User: What is the target?

Expert: It is HicA, the toxin of a toxin-antitoxin pair from Acidobacteriaceae, possibly just one domain of it. The binder is a nanobody. Structures and outcomes alike are computed here, with no laboratory measurement behind them.

User: These are the starting sequences.

Target: MKVPRSVNGIDFANHLIRRWHFVELRQTGSHIIVRTETPSRRTLSIPAHKPLRSGTFQDLLDDVAHHKGLSREDVLRDL

Nanobody: EVQLVESGGGLVQAGGSLRLSCAASGFTVSDVAMTWYRQAPGKEREWVAAIYPIGATNYADSVKGRFTISRDNSKNTVYLQMNSLKPEDTAVYYCNVPLVDSDGRYGNYWGQGTQVTVSS

This is the structural model for those sequences.
Amino acid sequence: MKVPRSVNGIDFANHLIRRWHFVELRQTGSHIIVRTETPSRRTLSIPAHKPLRSGTFQDLLDDVAHHKGLSREDVLRDL
Amino acid sequence: EVQLVESGGGLVQAGGSLRLSCAASGFTVSDVAMTWYRQAPGKEREWVAAIYPIGATNYADSVKGRFTISRDNSKNTVYLQMNSLKPEDTAVYYCNVPLVDSDGRYGNYWGQGTQVTVSS
Repeated sequence: MKVPRSVNGIDFANHLIRRWHFVELRQTGSHIIVRTETPSRRTLSIPAHKPLRSGTFQDLLDDVAHHKGLSREDVLRDL
Repeated sequence: EVQLVESGGGLVQAGGSLRLSCAASGFTVSDVAMTWYRQAPGKEREWVAAIYPIGATNYADSVKGRFTISRDNSKNTVYLQMNSLKPEDTAVYYCNVPLVDSDGRYGNYWGQGTQVTVSS
């Protein structure tokens, strides 16, 4: 099992936008709302914490990895 | 300035093939996720195919096995090879890229589109 990275919420959201085809729907003061159509529609709410709490980051990462059919490592590549 | 220019559309009989091109400028296609969408008359725009920086691809179920997305990094261009075309593939095809610039500013960019018409 790989040791989880510590990442800021905004940086994780921007990573998903750039590398995994998430579009930004809205940014509130506390959350960034992103959505992907690939391979099917899914919306995430990413807390804008600096950094994300470890449990929250792991849940979001698992969500994206399972949705895209990728490993956690692939999702995080070049972050 | 970010620009996306689609080309390669046309009229083709069912069972035929076309290759669409999306020439990009203002960013490097291999650094970001690139996609194709399509919009048929009276319908919402729908996702068709994606290629990610690592080279992984995804396809909508309706086009799996018939369409292939690829890129040529030396030309900063993304392609959609469309085989075994059906009348229901008739649509305007758009390439799309969501980007975050160095200032952290989000933008979602679309080309002007290229018409594909498949006759029975």

Where is the site?

Expert: It centres on the target's helix carrying Asn14, Ile17, Arg18 and Arg19, the loop at Trp20 and His21, and the strand at Val23 and Glu24. Beside these lie its Glu37 to Pro39 loop and the stretch around Lys68. Numbering is sequential along each chain, with no antibody scheme. Each candidate is built on and compared with the parent, the best design so far.

User: What does alanine 33 to tyrosine do, in the binder's CDR1?

Expert: It is predicted to diminish binding sharply. Ala33 sits against the target's Trp20 and His21 and forms a backbone-to-backbone hydrogen bond with Arg18. The candidate has no reliable docked arrangement, probably because such a close approach leaves no room for a ring.

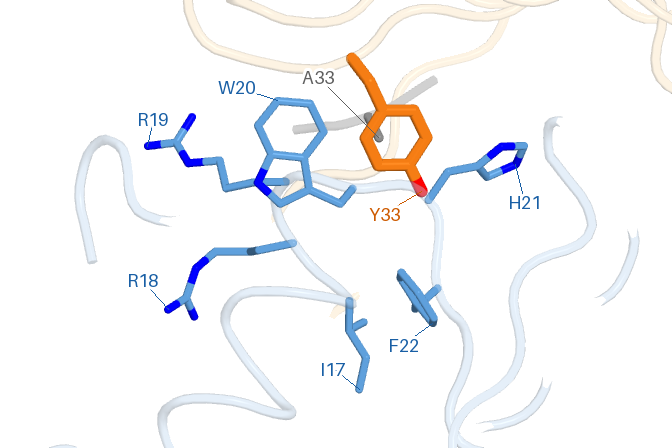
Alanine 33 to tyrosine near target Arg18, Trp20 and His21, with the old side chain gray, the new one orange and target residues blue. In every panel, a dashed line is a polar contact in that particular model; only those that persist from model to model count as bonds in the text.

User: And proline 53 to leucine, in CDR2?

Expert: A large loss of binding is predicted. Pro53 rests on the target's Arg19, whereas with leucine the complex cannot be placed with confidence. Proline restricts the backbone and may help shape this loop.

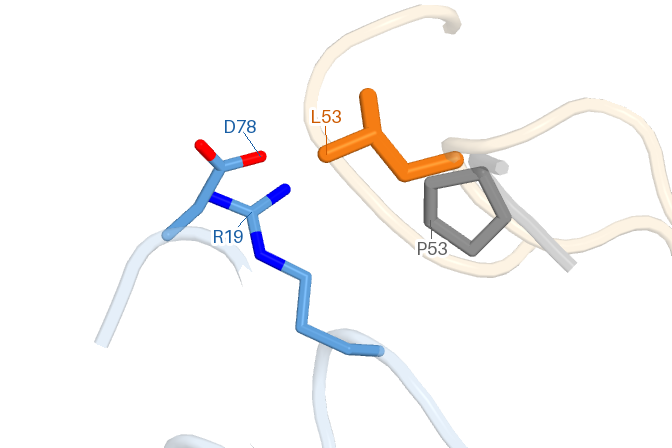
Proline 53 to leucine, with target Arg19 and Asp78.

User: What about proline 53 to glycine?

Expert: This too is predicted to diminish binding greatly, and no dependable complex emerges. Glycine adds flexibility and offers no side chain to the target's Arg19, so excess bulk cannot explain both results.

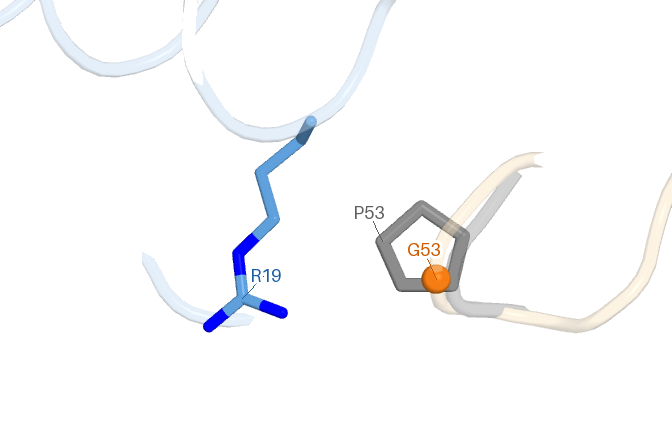
Proline 53 to glycine, with target Arg19.

User: And proline 53 to tyrosine?

Expert: Predicted binding is about unchanged. Tyrosine keeps the contact with the target's Arg19 and reaches Asp78, touching it and hydrogen bonding to it. These additions may offset the loss of proline. The starting design remains the parent.

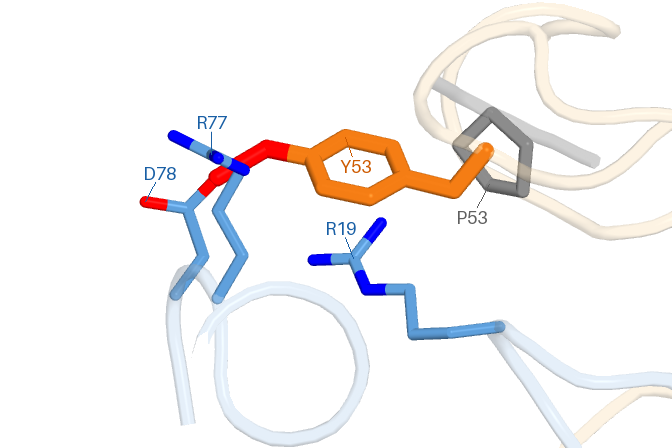
Proline 53 to tyrosine, with target Arg19, Arg77 and Asp78.

User: How does valine 100 to tyrosine fare, in CDR3?

Expert: It is predicted to diminish binding severely. Val100 nestles against the target's Asn14, Ile17 and Arg18, with a backbone hydrogen bond to Arg18. Tyrosine leaves the docking uncertain, which suggests that this patch of helix suits a compact side chain.

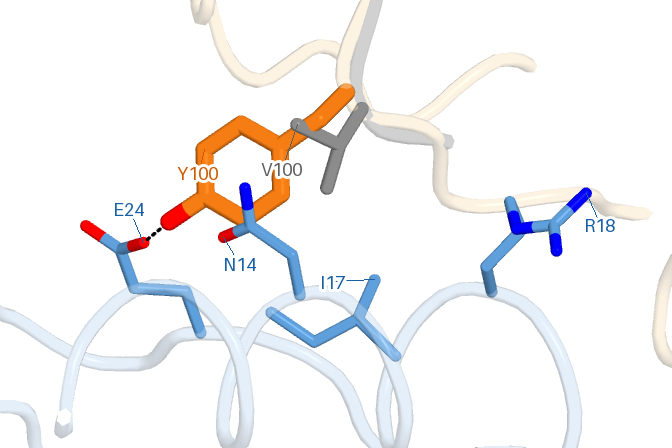
Valine 100 to tyrosine, with target Asn14, Ile17 and Arg18.

User: What about aspartate 31 to glutamate together with alanine 56 to valine?

Expert: The pair is predicted to boost binding, and this candidate becomes the parent. In CDR1, Glu31 keeps the backbone hydrogen bond that aspartate makes to the target's Arg19. In CDR2, Ala56 has no consistent contact, while valine reaches the target's Leu70. That hydrophobic pairing is a plausible reason, but neither mutation is tested alone.

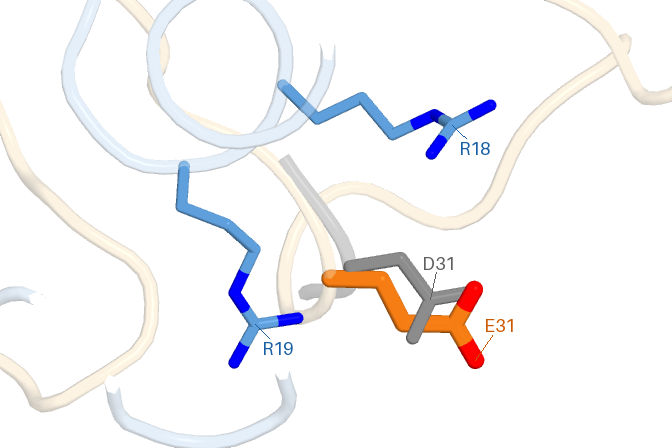
Aspartate 31 to glutamate, with target Arg18 and Arg19.

User: What does alanine 50 to serine do, in CDR2?

Expert: Predicted binding falls steeply. Ala50 touches the target's Thr38, whereas serine hydrogen bonds to His21. The binder's Tyr52 gains contact with that histidine, but Asn96 loses its hydrogen bond to it and Pro98 its packing, while Trp47 loses contact with target Glu37. The hydroxyl seems to disturb the arrangement around His21.

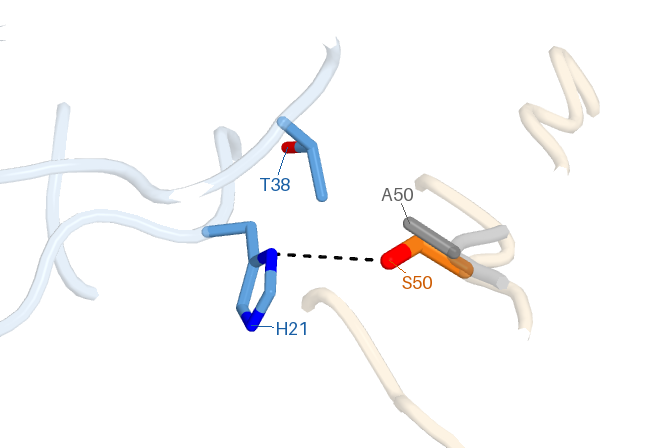
Alanine 50 to serine, with target His21 and Thr38.

User: And asparagine 96 to tyrosine, in CDR3?

Expert: That is predicted to diminish binding heavily. Asn96 hydrogen bonds to the target's His21, and the candidate has no trustworthy bound structure. A large ring probably cannot stand in for the small amide where several binder residues converge.

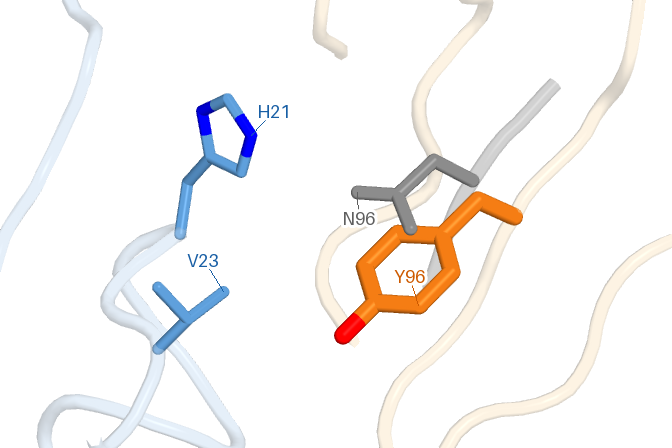
Asparagine 96 to tyrosine, with target His21 and Val23.

User: What about tyrosine 52 to leucine with tyrosine 106 to glycine?

Expert: Together they are predicted to diminish binding drastically. In the parent, Tyr52 of CDR2 lies against the target's Trp20 and hydrogen bonds to Thr38 and Lys68. Tyr106 of CDR3 covers target Ile17, Val23 and Glu24, hydrogen bonding to the Glu24 backbone. Without those rings the docking is unresolved, and this candidate cannot separate their roles.

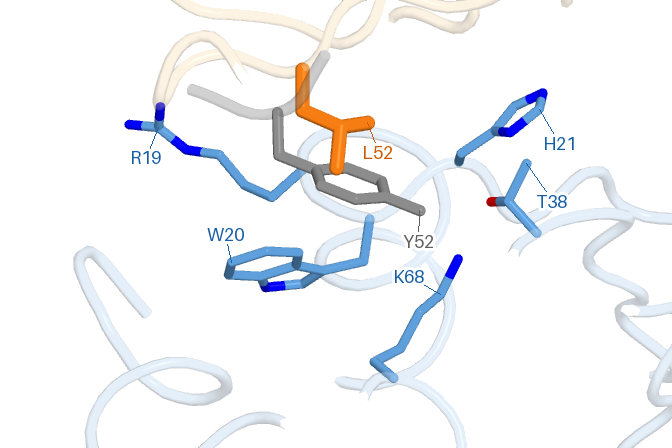
Tyrosine 52 to leucine, with target Trp20, Thr38 and Lys68.

User: And tyrosine 52 to leucine alone?

Expert: The predicted loss is again large, with no convincing complex. Leucine is hydrophobic but lacks both the flat face that meets the target's Trp20 and the hydroxyl. This mutation is enough on its own, so the effect of glycine at binder position 106 stays unknown.

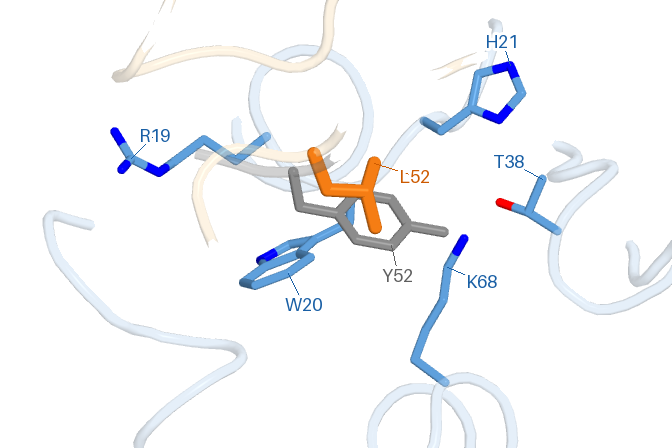
Tyrosine 52 to leucine, with target Arg19, Trp20 and His21.

User: How about tyrosine 106 to tryptophan?

Expert: It is predicted to diminish binding greatly. Tyrosine's fit over the target's Ile17, Val23 and Glu24 gives way to an uncertain placement. Aromatic character is apparently not enough: the larger ring may fit poorly, or the hydroxyl may be missed.

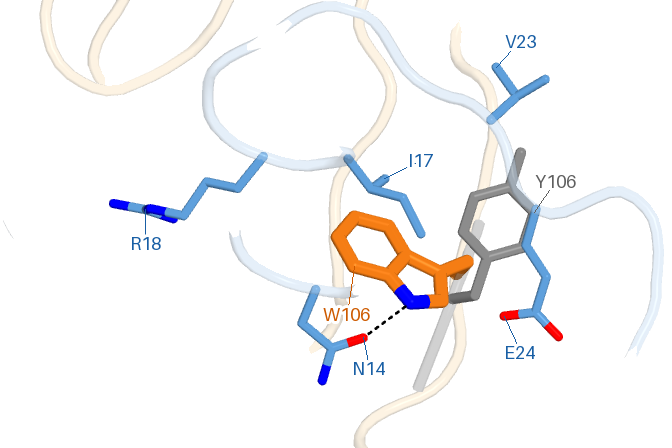
Tyrosine 106 to tryptophan, with target Ile17, Val23 and Glu24.

User: What does asparagine 58 to glutamine do, in CDR2?

Expert: A boost in binding is predicted, making this the new parent. Both amides touch the target's Pro39, but glutamine also hydrogen bonds to the Lys68 backbone, presumably thanks to its extra carbon. The binder's Trp47 gains hydrogen bonds to the backbone of target Glu37 and Pro39, and Ile54 meets target Arg77. Binder Tyr106, however, loses its Val23 contact and its bond to Glu24.

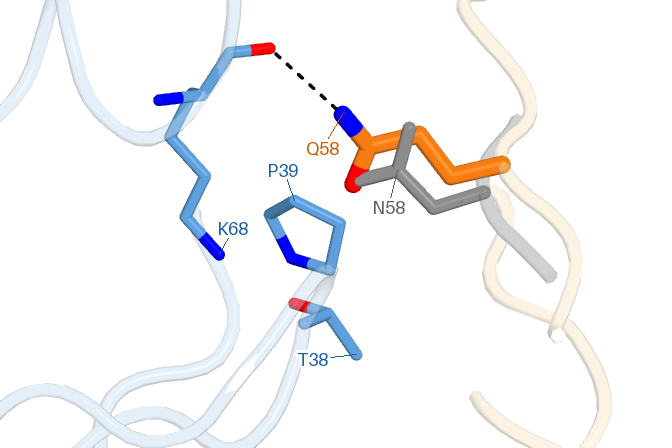
Asparagine 58 to glutamine, with target Thr38, Pro39 and Lys68.

User: And alanine 50 to valine?

Expert: Valine is predicted to boost binding and is carried forward. It keeps alanine's contact with the target's Thr38 and adds His21, probably filling spare room without serine's competing hydroxyl. The binder's Val32, Tyr52 and Tyr106 gain packing with target Arg18, Lys68 and Val23 respectively. A few contacts go, including binder Trp47's hydrogen bond to Pro39 and Ile54's contact with Arg77.

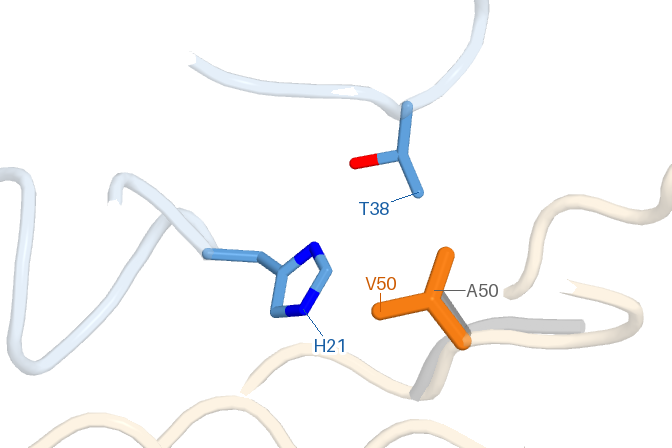
Alanine 50 to valine, with target His21 and Thr38.

User: What about tyrosine 52 to histidine?

Expert: The prediction is for much diminished binding. Histidine still touches the target's Trp20 but gives up tyrosine's contacts with Thr38 and Lys68. The binder's Tyr37 and Pro98 also lose target His21, and Gln58 loses Pro39. A smaller, more polar ring may seat this region less well.

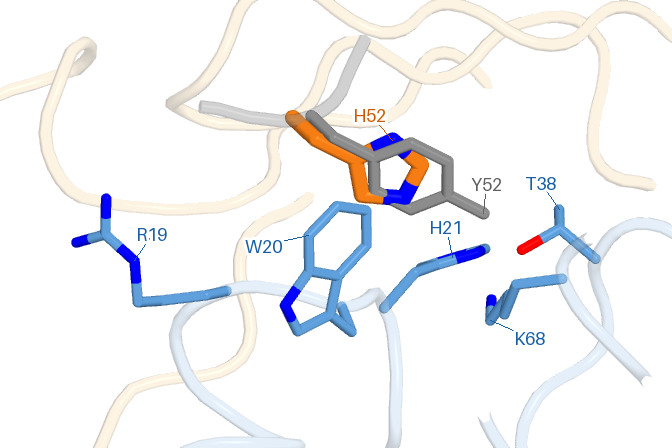
Tyrosine 52 to histidine, with target Trp20, Thr38 and Lys68.

User: And tyrosine 52 to phenylalanine?

Expert: Binding is predicted to hold roughly steady, and the parent keeps tyrosine. Phenylalanine, like histidine, retains only the target's Trp20, but the surrounding contacts survive and binder Ile54 regains target Arg77. This suggests that the six-membered aromatic ring matters more than the hydroxyl's hydrogen bonds.

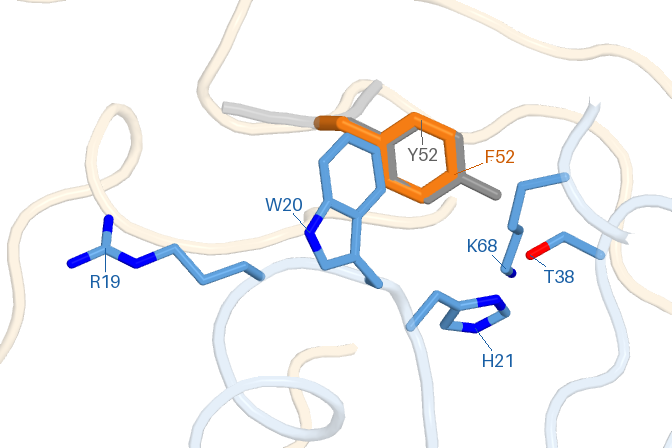
Tyrosine 52 to phenylalanine, with target Trp20, Thr38 and Lys68.

User: How does glutamate 31 to glutamine fare?

Expert: It makes little predicted difference, so glutamate stays. The hydrogen bond to the target's Arg19 persists, as expected of one made through the backbone, and the negative charge seems dispensable. Binder Pro98 gains contact with target Phe22, while Val32 loses Arg18.

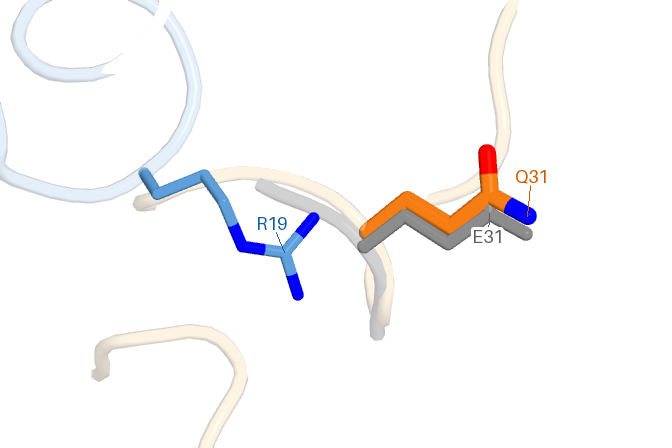
Glutamate 31 to glutamine, with target Arg19.

User: What about valine 100 to histidine?

Expert: It is predicted to diminish binding substantially. Histidine touches and hydrogen bonds to the target's Asn14, but loses valine's packing with Ile17 and Arg18 and the backbone bond to Arg18. Binder Pro98 shifts from target His21 to Ile17. As with tyrosine, a ring appears to suit this helix poorly.

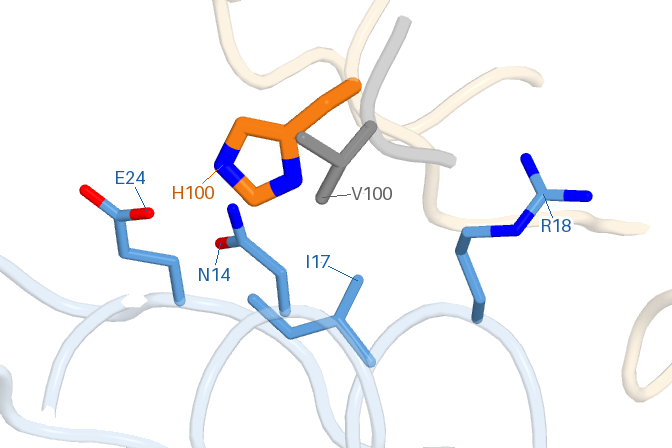
Valine 100 to histidine, with target Asn14, Ile17 and Arg18.

User: And valine 50 to leucine?

Expert: Predicted binding drops a long way. Leucine touches the same target residues, His21 and Thr38, so its own contacts do not explain this. Nearby, binder Tyr37 loses His21, Val32 loses Arg18 and Tyr52 loses its hydrogen bond to Thr38. The longer side chain may be crowding the interface.

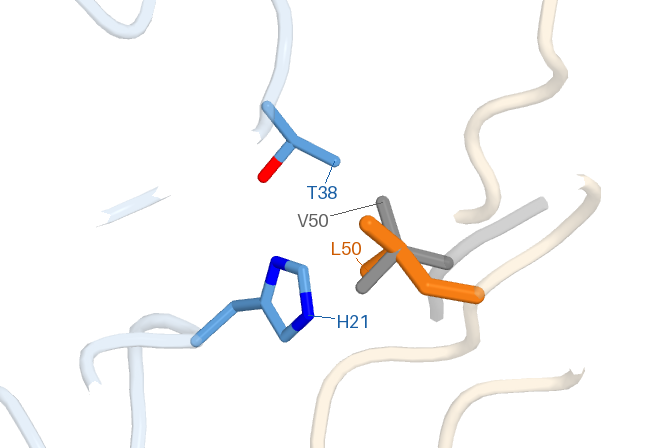
Valine 50 to leucine, with target His21 and Thr38.

User: What does tyrosine 52 to lysine do?

Expert: Lysine is predicted to diminish binding severely, and no credible docking remains. It removes the ring that meets the target's Trp20 and Lys68, and its positive charge may be unwelcome beside that lysine.

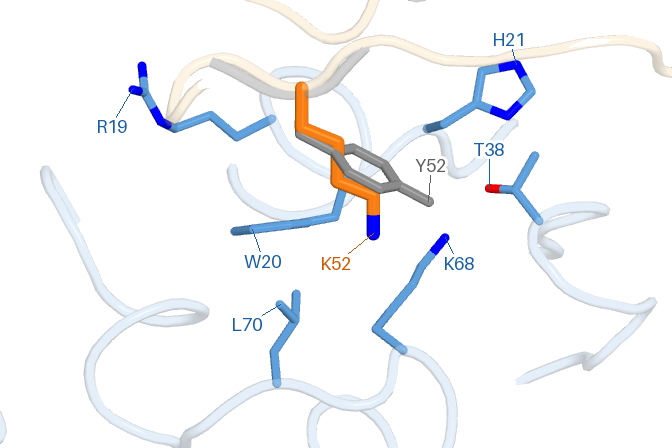
Tyrosine 52 to lysine, laid onto the parent's pose, with target Trp20, Lys68 and Leu70.

User: Which design comes out best overall?

Expert: The one combining aspartate 31 to glutamate, alanine 50 to valine, alanine 56 to valine and asparagine 58 to glutamine. It is predicted to bind far better than the start, with a confidently modelled interface.

Final nanobody: EVQLVESGGGLVQAGGSLRLSCAASGFTVSEVAMTWYRQAPGKEREWVAVIYPIGVTQYADSVKGRFTISRDNSKNTVYLQMNSLKPEDTAVYYCNVPLVDSDGRYGNYWGQGTQVTVSS

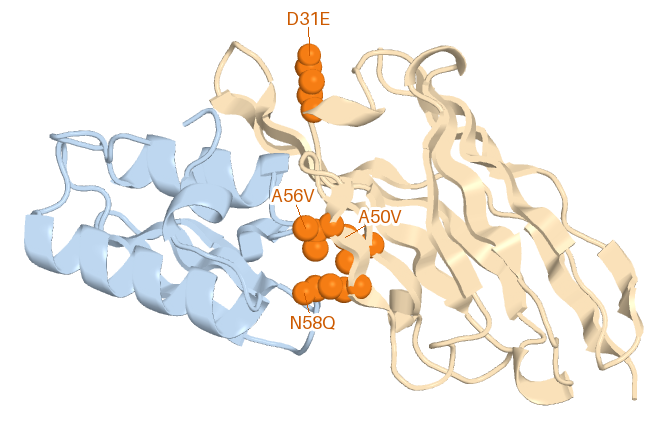
The whole final complex, target pale blue and binder pale orange, with side chains that differ from the start as orange spheres.

User: So what does this target want from a binder?

Expert: The predictions favor a close fit around the target's Trp20 and His21. On the binder, that means small Ala33, the amide of Asn96, valine at 50, and tyrosine or phenylalanine at 52. Along the target's helix and strand, they favor compact Val100 and Tyr106, with proline or tyrosine at binder position 53 against Arg19.

At the edge, they favor Gln58 reaching the target's Lys68 backbone. Val56 against target Leu70 may help too, though its predicted gain comes paired with Glu31, which can be glutamine instead.

They disfavor tyrosine at binder positions 33, 96 and 100, histidine at 100, and tryptophan at 106. The same goes for serine or leucine at 50, leucine, histidine or lysine at 52, and leucine or glycine at 53. A new hydrogen bond is no guarantee of better predicted binding when it comes at the cost of the surrounding fit.